Biochemist: The surface this minibinder covers, on a cupin type-2 domain-containing protein, takes in a strand, a short helix and a long loop near the C-terminus.

The target is MAAAEPTYDRTDSNSRPLPTVQPLYHHKLVNCPGMSIIGVLVKFPPNGVSPPHRHGGASVSACLLQGTLHNKMNDDPMYTVQQGGTWLEKPGCHHKISANVSATEPATILATFVIETEKMEREGHAILVQVDEEYRDLVFPEPEGNML

The 84-residue starting binder is SFFRALYEDAGLSAAQKLRRLKAYKEEMLREFDRERRRLEEAGGAAAEVELQALDRRYFQFMFAVDQYWYAFKRNYRKEEEARQ

Predicted structure:
Amino acid sequence: MAAAEPTYDRTDSNSRPLPTVQPLYHHKLVNCPGMSIIGVLVKFPPNGVSPPHRHGGASVSACLLQGTLHNKMNDDPMYTVQQGGTWLEKPGCHHKISANVSATEPATILATFVIETEKMEREGHAILVQVDEEYRDLVFPEPEGNML
Amino acid sequence: SFFRALYEDAGLSAAQKLRRLKAYKEEMLREFDRERRRLEEAGGAAAEVELQALDRRYFQFMFAVDQYWYAFKRNYRKEEEARQ
Repeated sequence: MAAAEPTYDRTDSNSRPLPTVQPLYHHKLVNCPGMSIIGVLVKFPPNGVSPPHRHGGASVSACLLQGTLHNKMNDDPMYTVQQGGTWLEKPGCHHKISANVSATEPATILATFVIETEKMEREGHAILVQVDEEYRDLVFPEPEGNML
Repeated sequence: SFFRALYEDAGLSAAQKLRRLKAYKEEMLREFDRERRRLEEAGGAAAEVELQALDRRYFQFMFAVDQYWYAFKRNYRKEEEARQ
């Protein structure tokens, strides 16, 4: 009677769409030389689900601004985050499940990353959402339609 | 957008899409560098606001480049395998 974990399934993309990933800010931290803080807004449509991913060695402090989310880090038990809930992803964390609980309402995460500035510049901004290798060819939808 | 149009172009092989993406990336990086230098030379509070906006556009651009690069690389491998 265990509830099924909503793992990403490539064949299910029409019914469980990918979220948008929208950068919000990038600041160098004057009181922590060599470190940057980056904000990213991740918006899940109803039924939305992310593939498993890591965050390039960043520490990630996340806040669920809207909705409800299934969340699973590493091999820890899956749990549900309610609106206003927060969590930390330590460097190297494997975010195995990130999925909108609702079939009718969106879910929105503000993810704040702290990472070495030089690592960002050397390896590129895409390291902040390092999708597992078998899914790295997935194309996330464009936020709001005017990206480039 | 350039990315979506390139992705959807059925007339191009994956190899052609990779070459076009690389060229576009290089062109846009030169544009970003030129605009950053212009703003740094101008200086002041207004230029600092514009530099932040430029950093957001750069982030979004590089994220898109990486996604489409991997998508085209996967298709390239499939096309090479099919030729065997």

How do they meet?

Structural biologist: Mostly through the binder's third helix, which lies across the target's strand around P23, its helix around H125 and its loop around D137. Every effect on binding described here, like every structure, comes from computation and not from measurement.

Biochemist: What does F59V do in the first round?

Structural biologist: It is predicted to improve binding. In the third helix, F59 rests against target P23, V40, H125 and L128. Valine keeps P23 and H125 and picks up H26. Meanwhile, binder Q60 and D66 gain hydrogen bonds to the target backbone at P23 and H125, and binder M62 meets H125. The smaller side chain may let the helix settle closer. This variant becomes the parent sequence, on which further replacements are made.

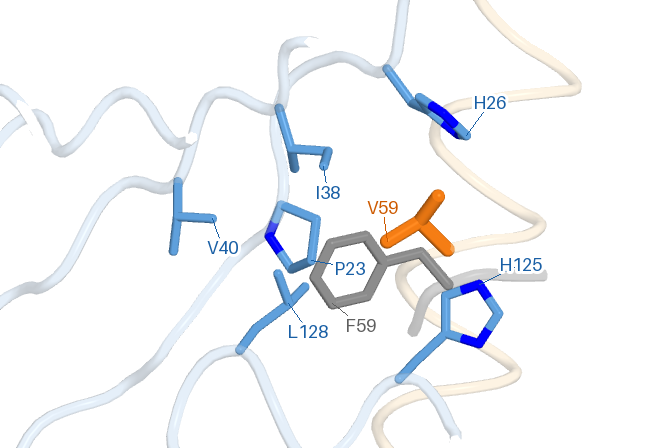
F59V among target P23, H26, V40, H125 and L128, with the old side chain gray, the new one orange and target residues blue. The close-ups each come from a single predicted structure, whose polar contacts are dashed; the description keeps to bonds found in a majority of the models.

Biochemist: And R74Y, further along that helix?

Structural biologist: Predicted binding is about the same, so the parent sequence stays. Arginine lies against target D137; tyrosine also reaches R136 and hydrogen-bonds to E133. Binder Y7 gains loop contacts, but binder V59 and F63 lose some packing, which may cancel the gains.

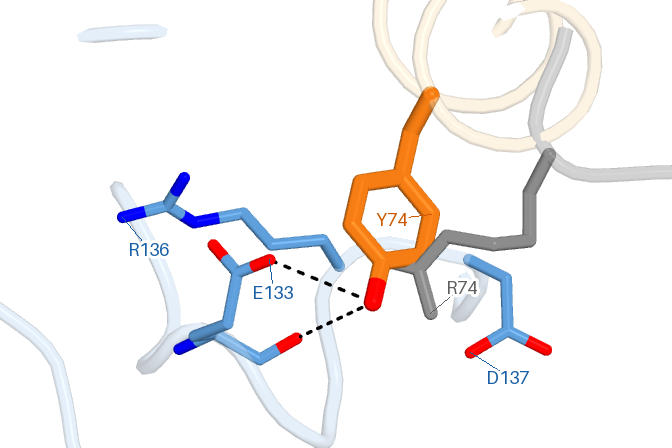
R74Y beside target E133, R136 and D137.

Biochemist: What about S1N/F63S?

Structural biologist: That pair is expected to hurt badly. In the parent sequence, the terminal S1 hydrogen-bonds to target E142, while F63, in the third helix, nestles among target V21, H125, A126 and V129. The variant cannot be placed reliably on the target. Stripping a ring from that largely nonpolar patch is a plausible cause, though neither replacement is tested alone.

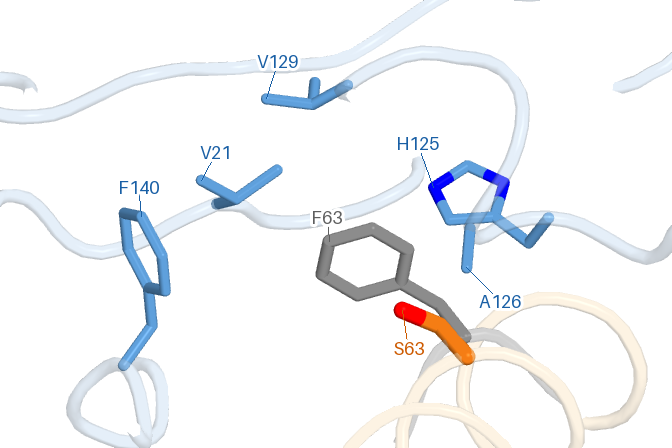
F63S with target V21, H125, A126, V129 and F140.

Biochemist: How does the charge reversal R38E fare?

Structural biologist: It leaves predicted binding essentially unchanged and is not kept. Position 38 is in the second helix, where neither side chain makes lasting contact with the target.

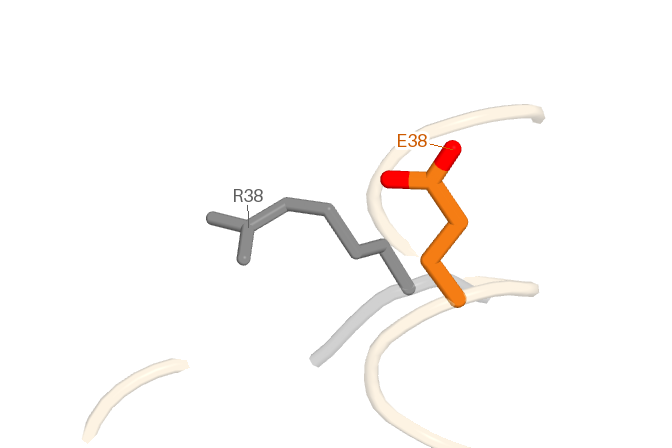
R38E, with no target residue near enough to show.

Biochemist: What happens with D55L/A64E?

Structural biologist: It gives a much poorer predicted binder. Both sit in the third helix, where D55 only grazes target H26 and A64 has no consistent partner. No dependable arrangement emerges for the variant, and those sparse contacts don't explain why.

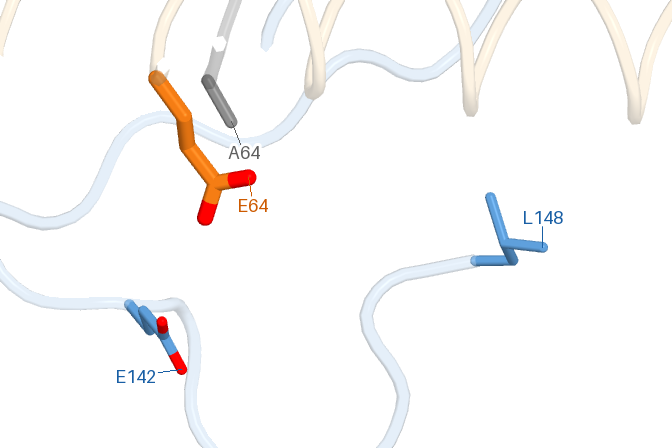
A64E near target E142 and L148.

Biochemist: And Y58F/M62T?

Structural biologist: It is predicted to impair binding severely. Both third-helix positions face target H125. Phenylalanine packs against it more than tyrosine does, and threonine trades methionine's packing for a hydrogen bond. However, binder D66 loses its bonds to the backbone of target H125 and A126, and binder V59 leaves target H26. The local gains apparently fail to cover those losses.

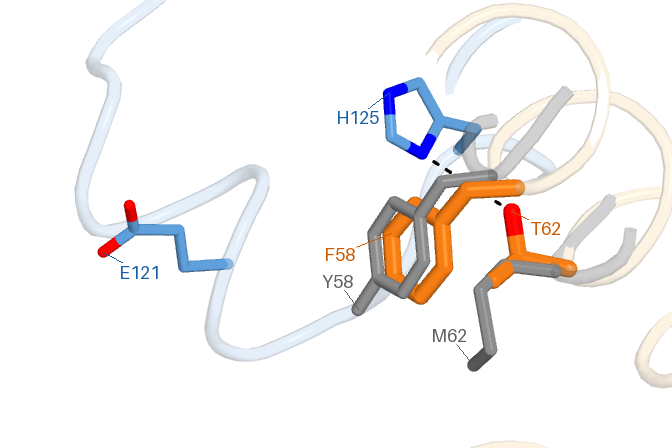
Y58F/M62T beside target E121 and H125.

Biochemist: What does A71D do?

Structural biologist: It is expected to hurt greatly, and the variant has no trustworthy placement. This third-helix alanine just brushes target D137 and V139. Aspartate would put a negative charge next to another carboxylate and a nonpolar side chain, probably a poor match for both.

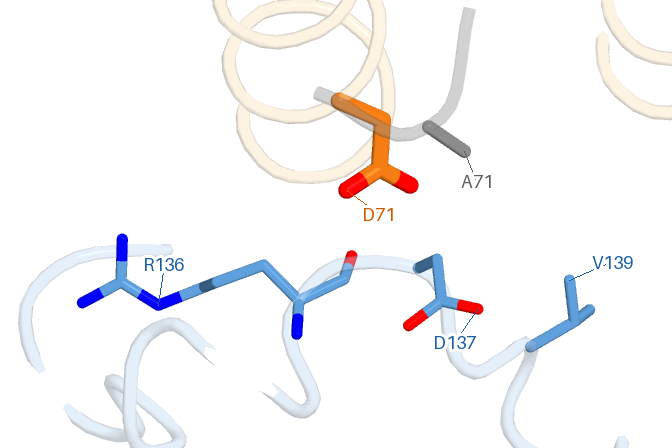
A71D with target R136, D137 and V139.

Biochemist: How about M62L?

Structural biologist: That makes a far poorer predicted binder. Leucine only skims target H125, where methionine packs. Binder Q60 also loses its bond to target P23, and V59 its contact with target H26. Leucine is similarly nonpolar, so its branched shape may be the trouble.

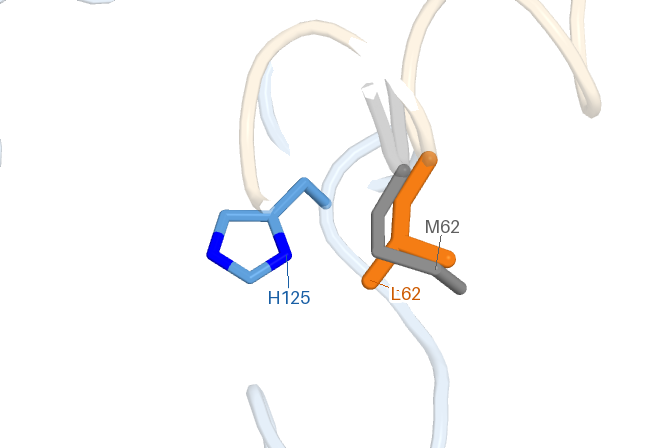
M62L next to target H125.

Biochemist: And the combination F2M/M62L?

Structural biologist: It is predicted to impair binding relative to the parent sequence, though less than M62L alone. Leucine does rest on target H125 here, but binder D66 loses its bond to that residue's backbone, and V59 again leaves target H26. Position 2, in the first helix, has no regular target contact with either side chain, so its role is unclear.

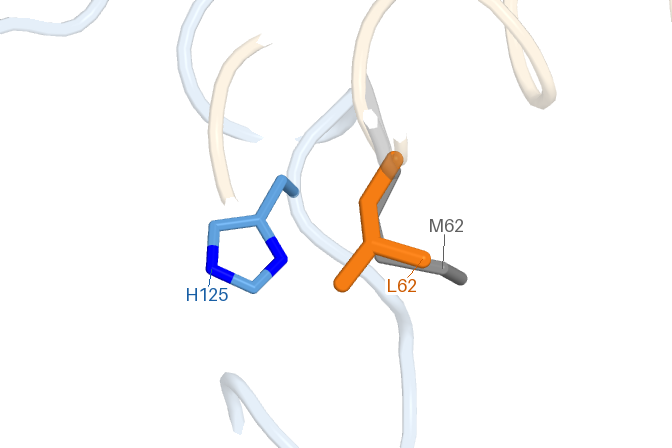
M62L, from F2M/M62L, with target H125.

Biochemist: What about M62Q?

Structural biologist: It is expected to hurt a great deal. Glutamine hardly reaches target H125, and binder V59 loses target H26, although binder Y7 gains target V139. Glutamine is unbranched but polar, which suggests that methionine suits this spot by being both flexible and nonpolar.

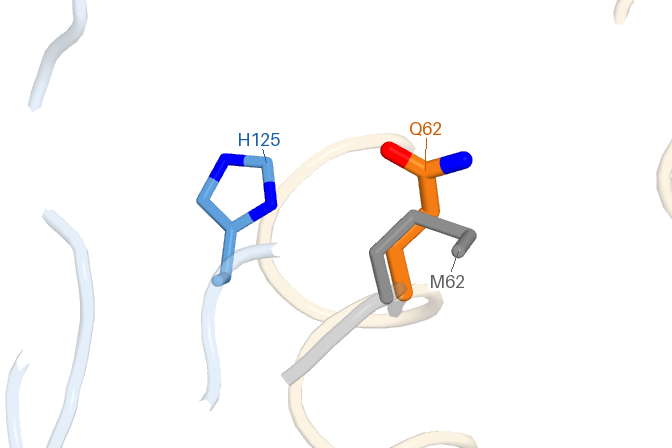
M62Q beside target H125.

Biochemist: How does the round with Q67A go?

Structural biologist: The result is a much poorer predicted binder. From the third helix, Q67 lies against target F140 and hydrogen-bonds to its backbone. Alanine is probably too short to reach that loop, and the modelled complex becomes uncertain.

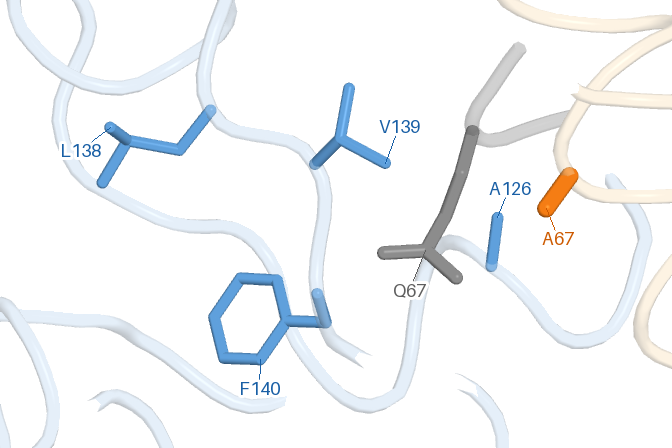
Q67A among target A126, L138, V139 and F140.

Biochemist: And R4E/M62I?

Structural biologist: Together they are predicted to impair binding sharply, with no reliable structure to inspect. In the parent sequence, first-helix R4 forms a salt bridge with target E142, and M62 leans on target H125. Glutamate could repel E142, and branched isoleucine could fit poorly, but the effects can't be separated.

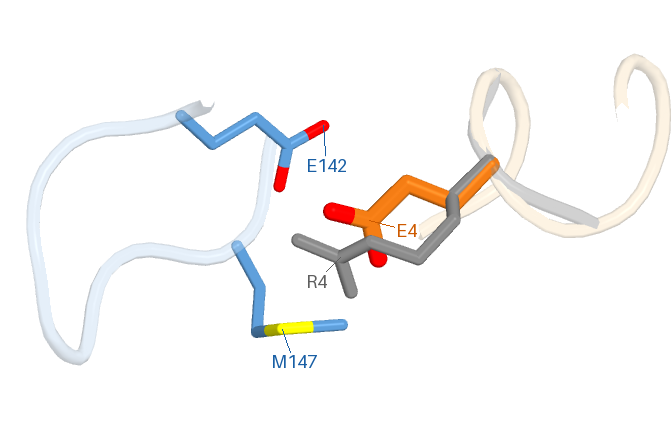
R4E near target E142 and M147, with the variant overlaid on the parent sequence's pose.

Biochemist: What comes of R4Y/Q60M?

Structural biologist: It is expected to hurt heavily, and where the variant sits is unresolved. Tyrosine cannot form the salt bridge to target E142, and methionine cannot reproduce Q60's hydrogen bond to the backbone of target P23. Either loss might matter.

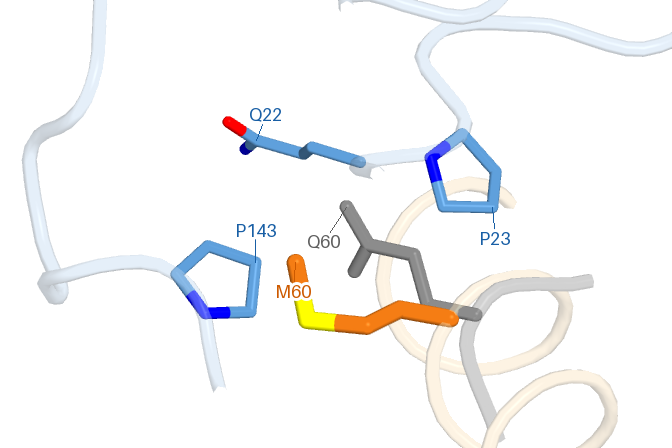
Q60M with target Q22, P23 and P143.

Biochemist: And D66Y/Y70E?

Structural biologist: A far poorer predicted binder results, with no convincing placement. In the third helix, D66 bonds to the backbone of target H125 and A126, and Y70 rests on target R136. Aspartate is well suited to accepting backbone hydrogen bonds near the start of a helix, which a bulky tyrosine might disrupt. Glutamate also adds charge near an acidic loop, so either could be responsible.

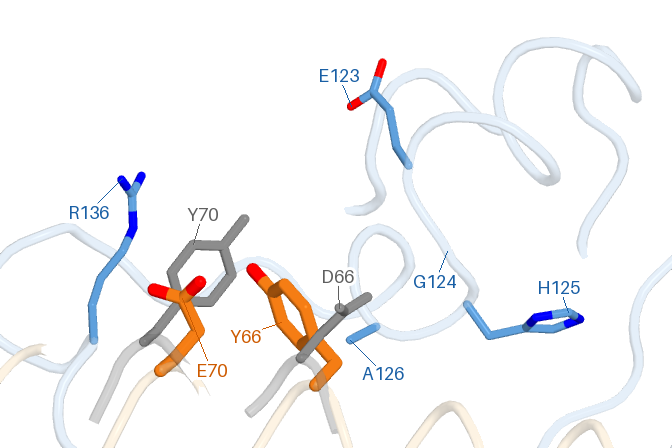
D66Y/Y70E near target G124, H125, A126 and R136.

Biochemist: What does Y70R do?

Structural biologist: It is expected to help. Arginine keeps the packing against target R136 and adds hydrogen bonds to the backbone of A126 and V129, its long, donor-rich side chain presumably reaching exposed carbonyls. The binder shifts: its Y7, F63 and D66 gain target V139, L128 and G124 respectively, while its V59 loses some packing and D66 loses the bond to target A126. Y70R joins F59V in the parent sequence.

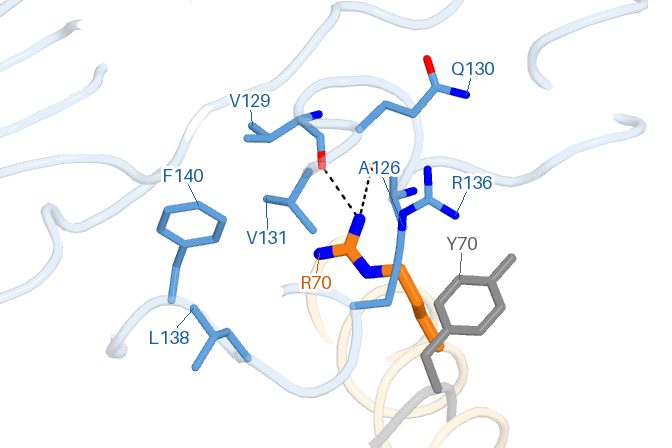
Y70R among target A126, V129, Q130, V131 and R136.

Biochemist: How about R4E/R70T?

Structural biologist: That is predicted to impair binding. Threonine still touches target R136 but gives up arginine's backbone bonds. R4 only grazes target E142 in this parent sequence, while glutamate brings a like charge against it. Binder F63 also loses target L128, and binder R74 exchanges a salt bridge to target E133 for a backbone bond. Both replacements may contribute.

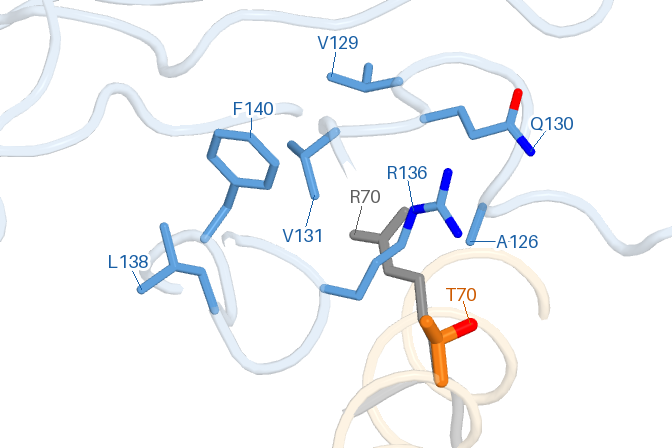
R70T with target A126, V129 and R136.

Biochemist: And Q67M/R74Y?

Structural biologist: It is a better predicted binder, and both replacements enter the parent sequence. Methionine forgoes glutamine's bond to the target's F140 backbone but packs against both V139 and F140. Tyrosine stays on target R136 and D137 without arginine's salt bridge to E133, and binder V59 regains target H26. R74Y alone makes little difference in an earlier background, hinting that methionine's nonpolar fit matters, but this round doesn't isolate it.

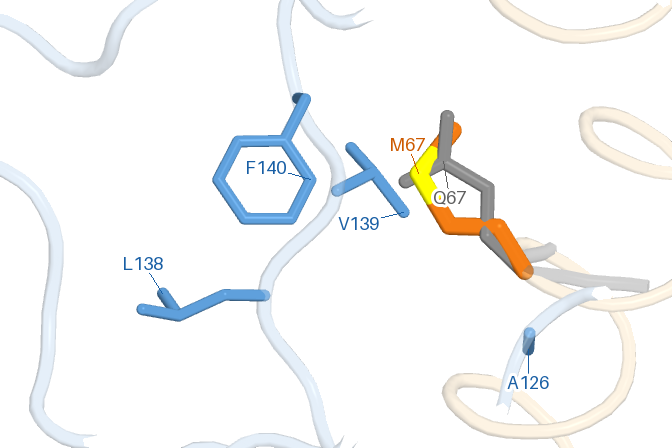
Q67M beside target A126, L138, V139 and F140.

Biochemist: What happens with A64K/A71L?

Structural biologist: It is expected to hurt. A64 lightly touches target M147, whereas lysine forms a salt bridge with E142. Leucine sits against target D137, as alanine does. Nearby, binder M67 and R70 gain target A126, but F63 loses it and M67 slips off target V139. The added bulk may disturb packing more than the salt bridge repays.

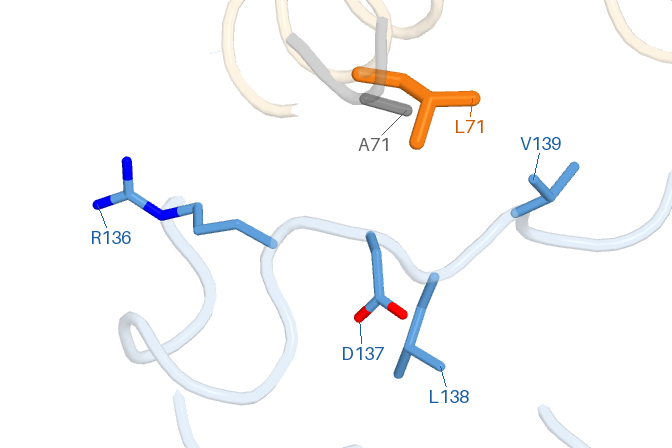
A71L near target R136, D137, L138 and V139.

Biochemist: Which design ranks highest overall?

Structural biologist: The one carrying F59V/Q67M/Y70R/R74Y. It is a far better predicted binder than the start, with a confidently modelled interface.

Its sequence is SFFRALYEDAGLSAAQKLRRLKAYKEEMLREFDRERRRLEEAGGAAAEVELQALDRRYVQFMFAVDMYWRAFKYNYRKEEEARQ

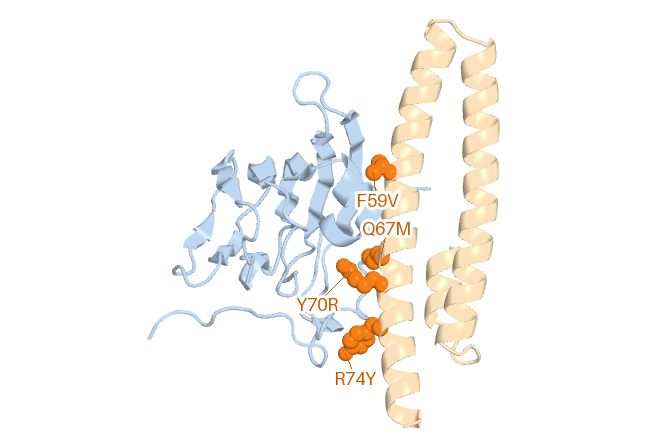
The whole final complex, with the target pale blue, the binder pale orange and side chains that differ from the start as orange spheres.

Biochemist: So what does this target want from a binder?

Structural biologist: The predictions favor a helix that combines fitted nonpolar packing with hydrogen bonds to the target's backbone. At the target's strand, that means a compact valine at binder position 59, with Q60 bonding to target P23. Around the target's helix, they favor methionine at 62, along with a ring at 63 and aspartate at 66, though the evidence for 60, 63 and 66 comes from paired replacements. Along the loop, they favor a long side chain such as methionine at 67, arginine at 70 to reach the backbone, and a small residue at 71, while 74 accepts tyrosine or arginine.

They argue against branched or polar residues at 62, truncation at 67, aspartate at 71 and, less certainly, glutamate at 4 or larger residues at 64. A new hydrogen bond or salt bridge need not improve predicted binding when neighboring contacts are lost.